# Nanobody design against an SCP2 domain-containing protein

The target was an SCP2 domain-containing protein from Solirubrobacterales.

Target sequence: MAAEPQVRLGALAPESLAPAVLALVRAGAAREPVLARDLSATVVLRFLEGFPAVRLEFTGASVTVGDHEVLGAPRSVDLTVTGRLPDVLLLVSVPQAAGLPLPSGPRGRAAVARLADGRIELDGPLRLGRRLLTLLAIPA

Starting nanobody, numbered sequentially along the chain: QVQLVESGGGLVQPGGRLRLSCAASGFTSPPFVSQWYRQSPGTERELVAAIYWNGGRTDYGDSVKGRFTISRDNAKTTVYLEMNSLKPEDTATYYCSALDSSGNYWGRGTQVTVSS

In silico complex, binder last:
């Protein structure tokens, strides 16, 4: 039905994680093209280790993934996700339902704990966070 | 320390084929995702292919679907890109990239030139 949005790599800083995040976004948009078009939001991923923050700009027809500090000023930021890289990778790699990690097995329980104890923090609407996780997750 | 080294680039005629290799050292476990990017002068880097070690899933850029294949050696952290039906627009520097829990790493690139 709906065409898959165009996913583009934006401006990058040294040590950028944006190319790897771009891969997740492309895989998710291919799997869930309607979700990707409907997000219509600006998301920032912040990493406690000090990697440059990654911005995802969903505009309907396209998604731009690049480094927040070197991209131009956004109109707004709808969701900020903050955590350490290993915790974020855990979150996107475990089974999920409705945009939440399932507590199935040791890895699933760990992912649930990271959200519950704040090691992964979401600042913005919960519904947007769940839709984002649905898009980015790569379940086994 | 992690190092990624690409090889297999070169000059090839349109319609030809090449196989790129990305040899990784210094990883203690398979990367979460390994990728090939390419870049031509005056353009931004473009995703070519990705392979995820949790489940073996792959993904491809629109311009290479059906012509390129990414794969990996399960016993080593070597990633391959098989390139078939090459076109002049595939001319670029090809970069290997890999992400693990400590960061994202790049190779220095290998040149592929498709020309008569």
């Amino acid at each position: 039905m709906a065409a898959e949005p165009q996913v583009r790599l934006g401006a990058l800083a040294p040590e950028s994680l944006a190319p790897a995040v771009l891969a997740l976004v492309r895989a998710g948009a291919a799997r869930e093209p309607v979700l990707a078009r409907d997000l219509s939001a600006t998301v920032v991923l912040r990493f406690l280790e000090g990697f440059p923050a990654v911005r995802l700009e969903f505009t309907g027809a396209s998604v731009t993934v690049g480094d927040h500090e070197v991209l131009g000023a956004p109109r707004s930021v709808d969701l900020t996700v903050t955590g350490r890289l290993p915790d974020v990778l855990l979150l996107v790699s475990v089974p999920q339902a409705a945009g939440l990690p399932l507590p199935s097995g040791p890895r699933g329980r760990a992912a649930v704990a990271r959200l519950a104890d704040g090691r992964i923090e979401l600042d913005g609407p919960l519904r947007l966070g769940r839709r984002l996780l649905t898009l980015l997750a790569i379940p086994a | 320390q992690v190092q990624l080294v690409e090889s297999g680039g070169g000059l090839v005629q349109p319609g030809g084929r090449l196989r790129l290799s990305c040899a990784a050292s210094g990883f203690t476990s398979p990367p979460f995702v390994s990728q090939w990017y390419r870049q031509s002068p005056g353009t931004e880097r473009e995703l070519v292919a990705a392979i995820y070690w949790n489940g073996g899933r792959t993904d491809y850029g629109d311009s290479v679907k059906g012509r390129f294949t990414i794969s990996r050696d399960n016993a080593k952290t070597t990633v391959y890109l098989e390139m078939n039906s090459l076109k002049p627009e595939d001319t670029a520097t090809y970069y290997c990239s890999a992400l693990d829990s400590s960061g994202n790493y790049w190779g220095r690139g290998t040149q592929v030139t498709v020309s008569s």

All structures and binding effects described here are computational predictions, not measurements.

## 1. Candidate F32R/D100S/S101N

In the nanobody's CDR1, F32 lay against target L89, V92 and I138, while in CDR3, D100 grazed target L85 and L89 and S101 rested on target P86. Changing all three greatly reduced predicted binding, and the starting design remained the baseline. No reliable pose emerged. Placing a charge against hydrophobic residues may have been costly, although F32R was not tested alone.

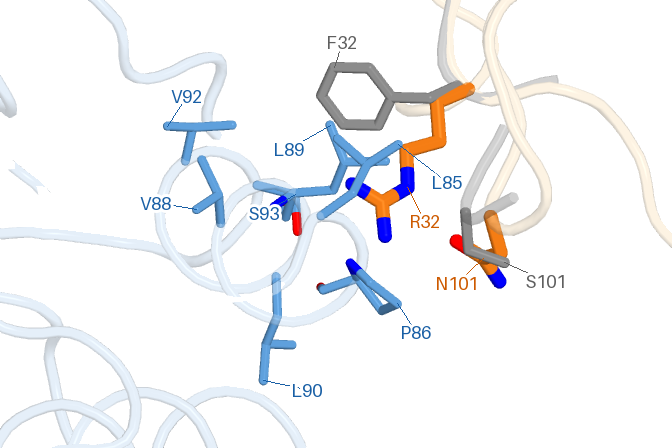
F32R and S101N overlaid on the baseline pose near target P86, L89 and V92, with old side chains gray, new ones orange and target residues blue. In every panel, a dashed line is a polar contact in that particular model; a bond that most other predictions lack is treated as absent in the text.

## 2. Candidate N104Y

CDR3 residue N104 only skimmed target S16, L17 and A20. With tyrosine, the modelled interaction became much stronger, and this candidate became the baseline. Y104 packed against target L17, P19 and A20, its ring probably fitting this nonpolar patch better than a small polar amide. The pose also shifted: the nanobody gained contacts with target L9, L12 and A23, while its F32 left target L89 and V92.

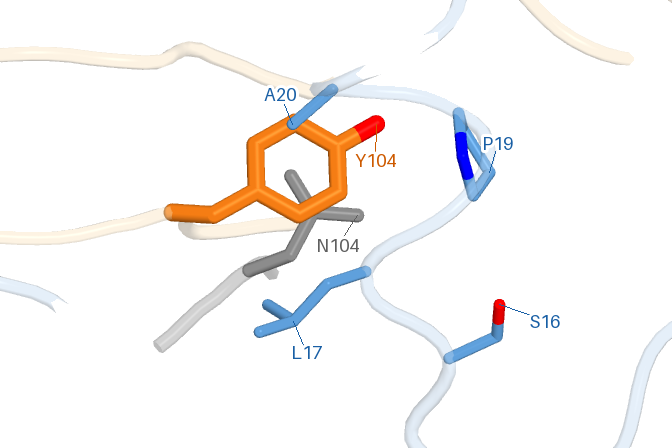
N104Y beside target S16, L17, P19 and A20.

## 3. Candidate Y52F/S101G/S102R

Y52 in CDR2 contacted target A23 and A27 and hydrogen-bonded to the A23 backbone, whereas both CDR3 serines lay at the fringe of target P86 and L89. Predicted binding improved, and all three changes were carried into the baseline.

F52 gave up the hydrogen bond but added target L24 and I138 to its contacts, while G101 and R102 touched the target only lightly. The pose moved again, setting nanobody F32 against target L24, L89 and V92. Better hydrophobic packing is a plausible explanation, but no single change can be credited from this comparison.

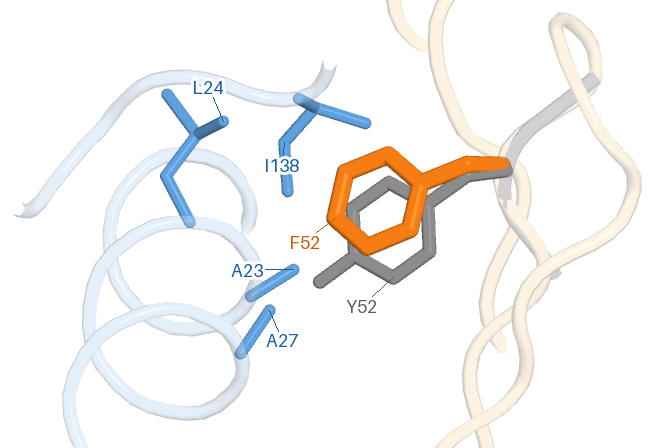
Y52F among target A23, L24, A27 and I138, with the previous nanobody overlaid on the new pose.

## 4. Candidate D100E

D100 in CDR3 made glancing contact with target L85 and L89. Lengthening it to glutamate left predicted binding essentially unchanged, so the baseline kept aspartate. E100 brushed the same leucines, which presumably offered little to either acid.

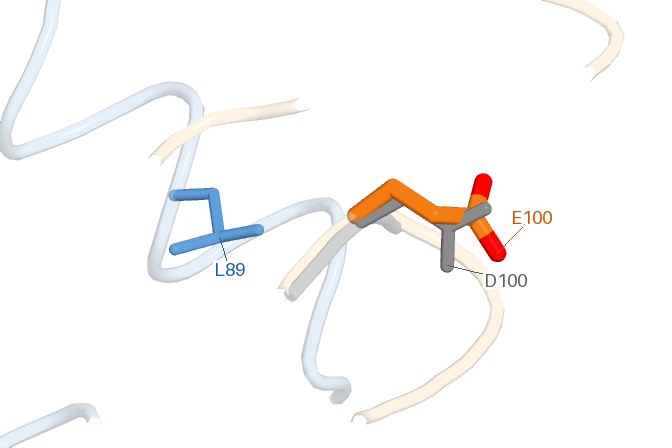
D100E near target L89.

## 5. Candidate R102E

R102 in CDR3 just reached target F51 and L85. The charge-reversed candidate underperformed badly in silico and was set aside. E102 still grazed target F51, and nanobody D62 even gained a salt bridge to target R26. These contacts did not explain the loss.

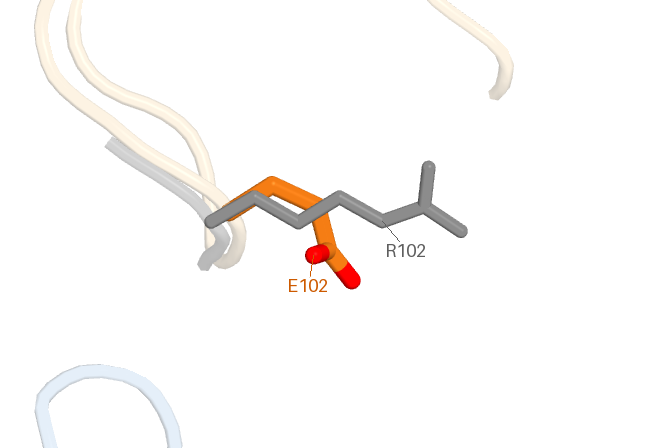
R102E, with no target residue close enough to be drawn.

## 6. Candidate L99Y

CDR3 residue L99 nestled against target A20, L85 and L89. Tyrosine was predicted to impair binding severely, and leucine was retained. The complex could not be modelled with confidence, perhaps because a rigid, hydroxyl-bearing ring did not fit the aliphatic space that leucine occupied.

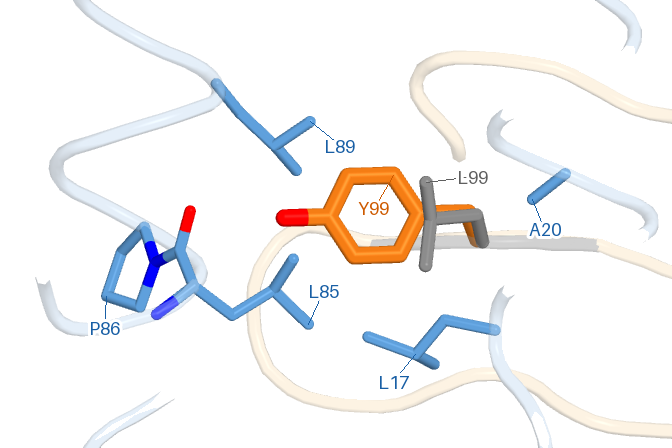
L99Y overlaid on the baseline pose near target A20, L85 and L89.

## 7. Candidate R102N

Here nanobody R102, at the edge of target F51 and L85, was replaced by a neutral amide. The modelled interaction became far weaker, and the baseline stood. N102 made no consistent target contact, and nanobody D59 lost its packing against target R26. Since both glutamate and asparagine fared poorly, arginine may have supported the loop's shape or the overall pose, although its sparse contacts left the reason unclear.

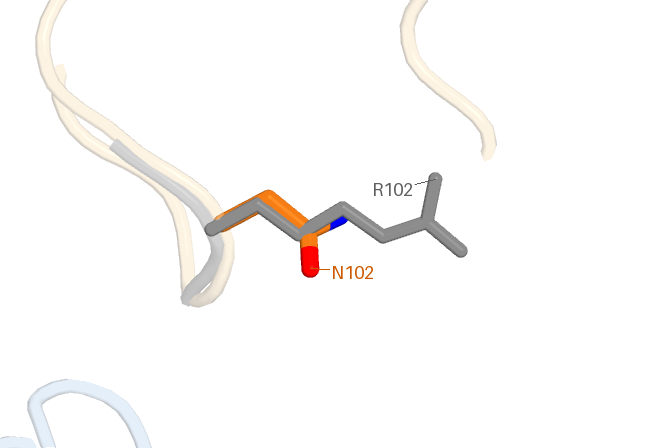
R102N, with no target residue near enough to appear.

## 8. Candidate F52V/N54K/G101F

In CDR2, F52 covered target A23, L24, A27 and I138, and N54 met target A140. G101 in CDR3 skirted target L85, P86 and L89. Together, the changes sharply reduced predicted binding, and none was kept. No dependable pose was obtained. Lost packing at 52, added charge at 54 or crowding at 101 could each have contributed.

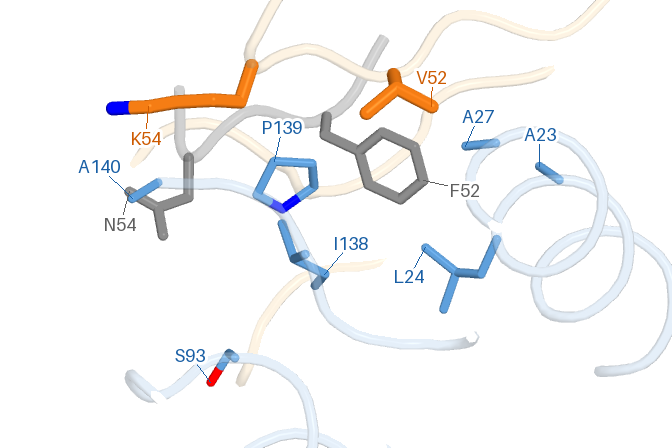
F52V and N54K near target A23, L24, A27, I138 and A140.

## 9. Candidate Y104L

Nanobody Y104 sat on target L17, P19 and A20. The leucine candidate performed about equally in silico, leaving the baseline in place. L104 covered the same residues, although nanobody Q35 lost a hydrogen bond to target P19 and nanobody L99 lost contact with target L85. The patch therefore seemed to need nonpolar cover rather than an aromatic ring or hydroxyl specifically.

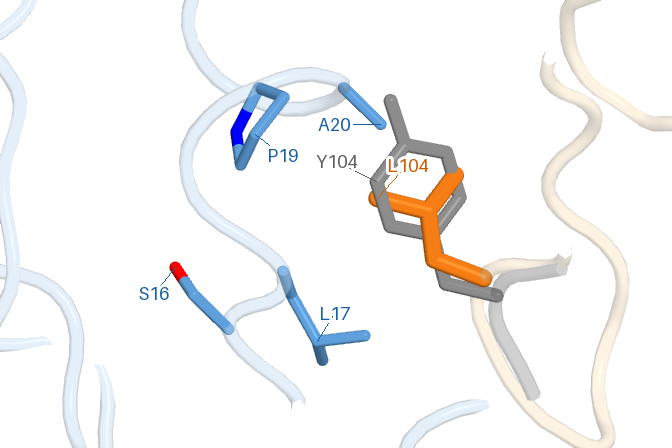
Y104L beside target L17, P19 and A20.

## 10. Candidate Q35Y

Q35, at the end of CDR1, hydrogen-bonded to the backbone of target P19. With tyrosine there, the nanobody was predicted to bind much more weakly, and the change was dropped. No trustworthy pose was found. The bulky ring probably could not reproduce the amide's bond without crowding the target helix.

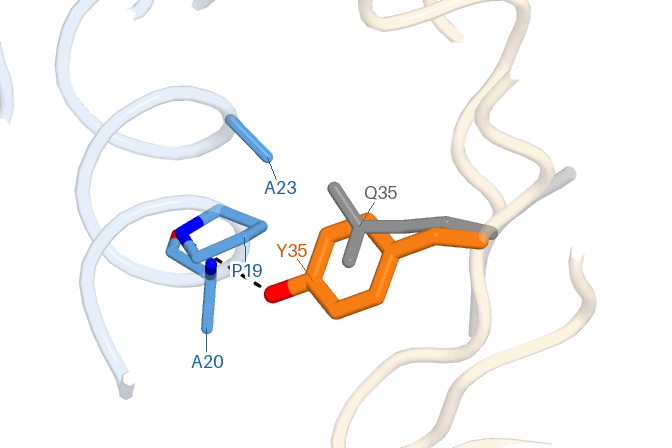
Q35Y near target P19, A20 and A23.

## 11. Candidate F32P

Nanobody F32 rested on target L24, L89 and V92. Proline weakened the modelled interaction greatly, so phenylalanine stayed. P32 merely brushed target I138, and new contacts elsewhere, with target A23 and P139, evidently did not compensate. Proline was probably too short to reach the hydrophobic cluster and may also have distorted CDR1.

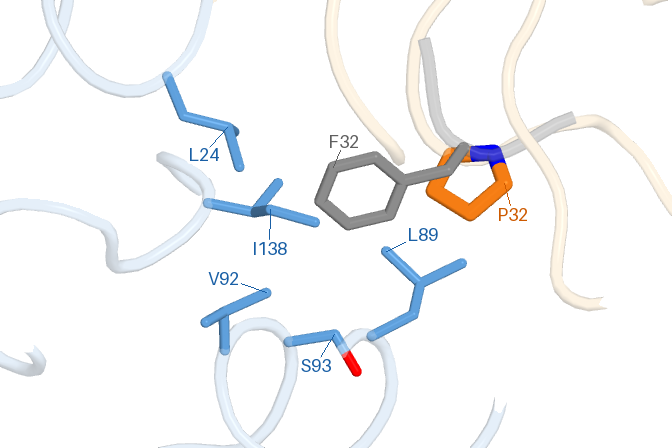
F32P near target L24, L89, V92 and I138.

## 12. Candidate R57Y/D100H/G103K

R57 in CDR2 lay close to the like-charged target R31. In CDR3, D100 grazed target L85 and L89, and G103 grazed target F51 and L85. This candidate underperformed the baseline by a wide margin and was not adopted.

Y57 packed on target A27 and hydrogen-bonded to its backbone, but H100 had no stable contact and K103 only skimmed target F51. Nanobody L99 and Y104 lost target L85 and L17, respectively, and nanobody R102 approached the like-charged target R84. A disturbed CDR3 may have been responsible, but the changes could not be separated.

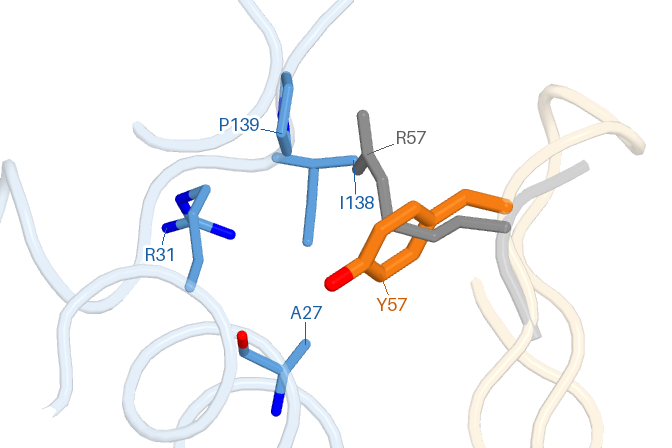
R57Y near target A27, R31, I138 and P139.

## 13. Candidate N54M

N54 in CDR2 touched A140, the last residue of the target sequence. Methionine made no appreciable difference to predicted binding, and the baseline was retained. M54 contacted the same alanine, suggesting that extra hydrophobic length had little to gain at this edge.

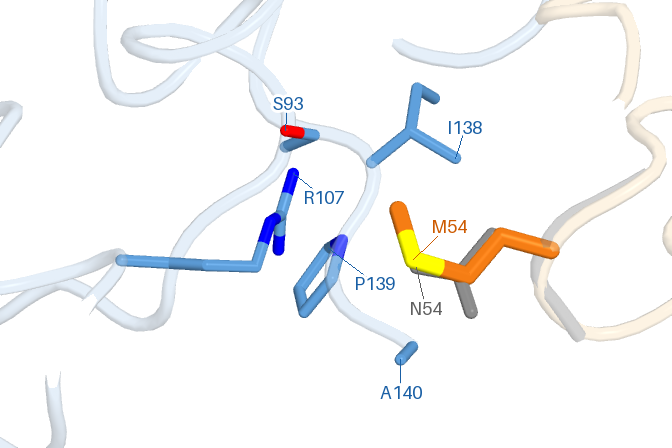
N54M near target I138, P139 and A140.

## 14. Candidate R57L

This change removed the positive charge of nanobody R57 from the vicinity of target R31. Predicted binding was reduced, so arginine remained. L57 packed against target I138, and nanobody F32, W53 and N54 gained contacts with target I138, S93 and P139, respectively. Neither these gains nor the removal of an apparent repulsion accounted for the decline.

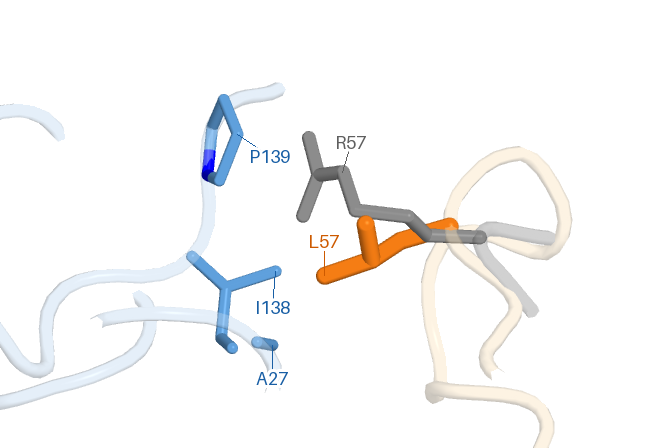
R57L near target A27, I138 and P139.

## 15. Candidate Y104W

Nanobody Y104, lying over target L17, P19 and A20, was enlarged to tryptophan. The candidate was predicted to bind far more weakly and was not kept. Its pose could not be established reliably. Given that tyrosine and leucine both fitted, the double ring probably exceeded the available space.

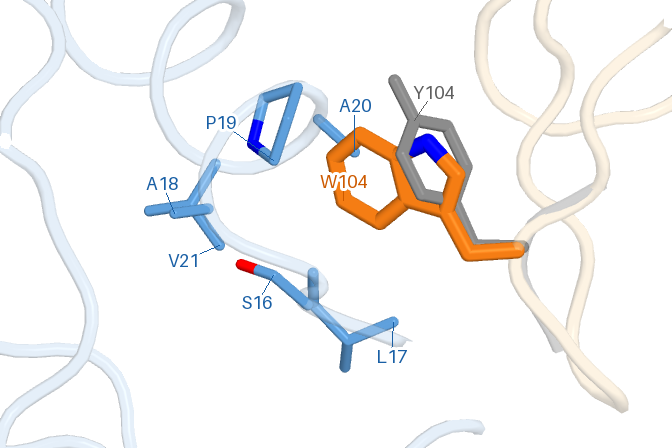
Y104W overlaid on the baseline pose near target L17, P19 and A20.

## What the predictions favor

The best design was candidate 3, which carried Y52F/S101G/S102R/N104Y and far outperformed the starting nanobody in silico.

Final sequence: QVQLVESGGGLVQPGGRLRLSCAASGFTSPPFVSQWYRQSPGTERELVAAIFWNGGRTDYGDSVKGRFTISRDNAKTTVYLEMNSLKPEDTATYYCSALDGRGYYWGRGTQVTVSS

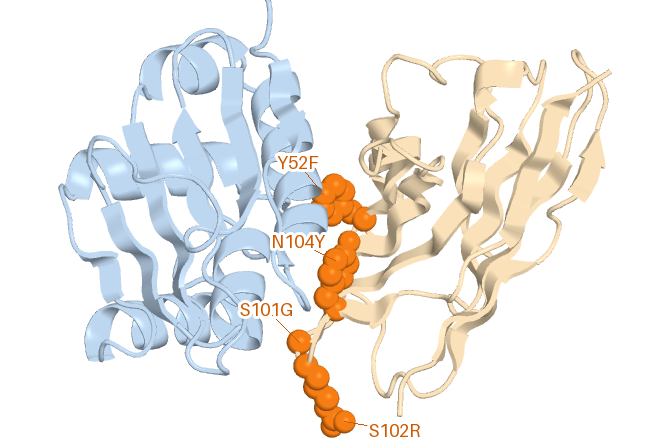
The final complex, with the target pale blue, the nanobody pale orange and side chains differing from the start as orange spheres.

The predictions favored well-fitted nonpolar side chains against the target's helices. On the nanobody, these were tyrosine or leucine at 104 for target L17, P19 and A20; leucine at 99 for target A20, L85 and L89; and phenylalanine at 32 for target L24, L89 and V92. Phenylalanine at 52 covered target A23, L24, A27 and I138, although it was never tested alone.

Polar contacts completed the modelled interface. Nanobody Q35 and Y37 hydrogen-bonded to the backbone of target P19, while nanobody D59 formed a salt bridge, and Y60 a backbone hydrogen bond, with target R26. Nanobody L47 and W106 added packing on target L22/R26 and P19, respectively. Of these positions, only 35 was varied.

Glutamate at nanobody position 100 and methionine at 54 were tolerated without predicted benefit. The predictions argued against bulky rings at 35 and 99, tryptophan or asparagine at 104, and proline at 32. They also favored keeping the nanobody's arginines at 57 and 102, even though the contacts alone made both look dispensable.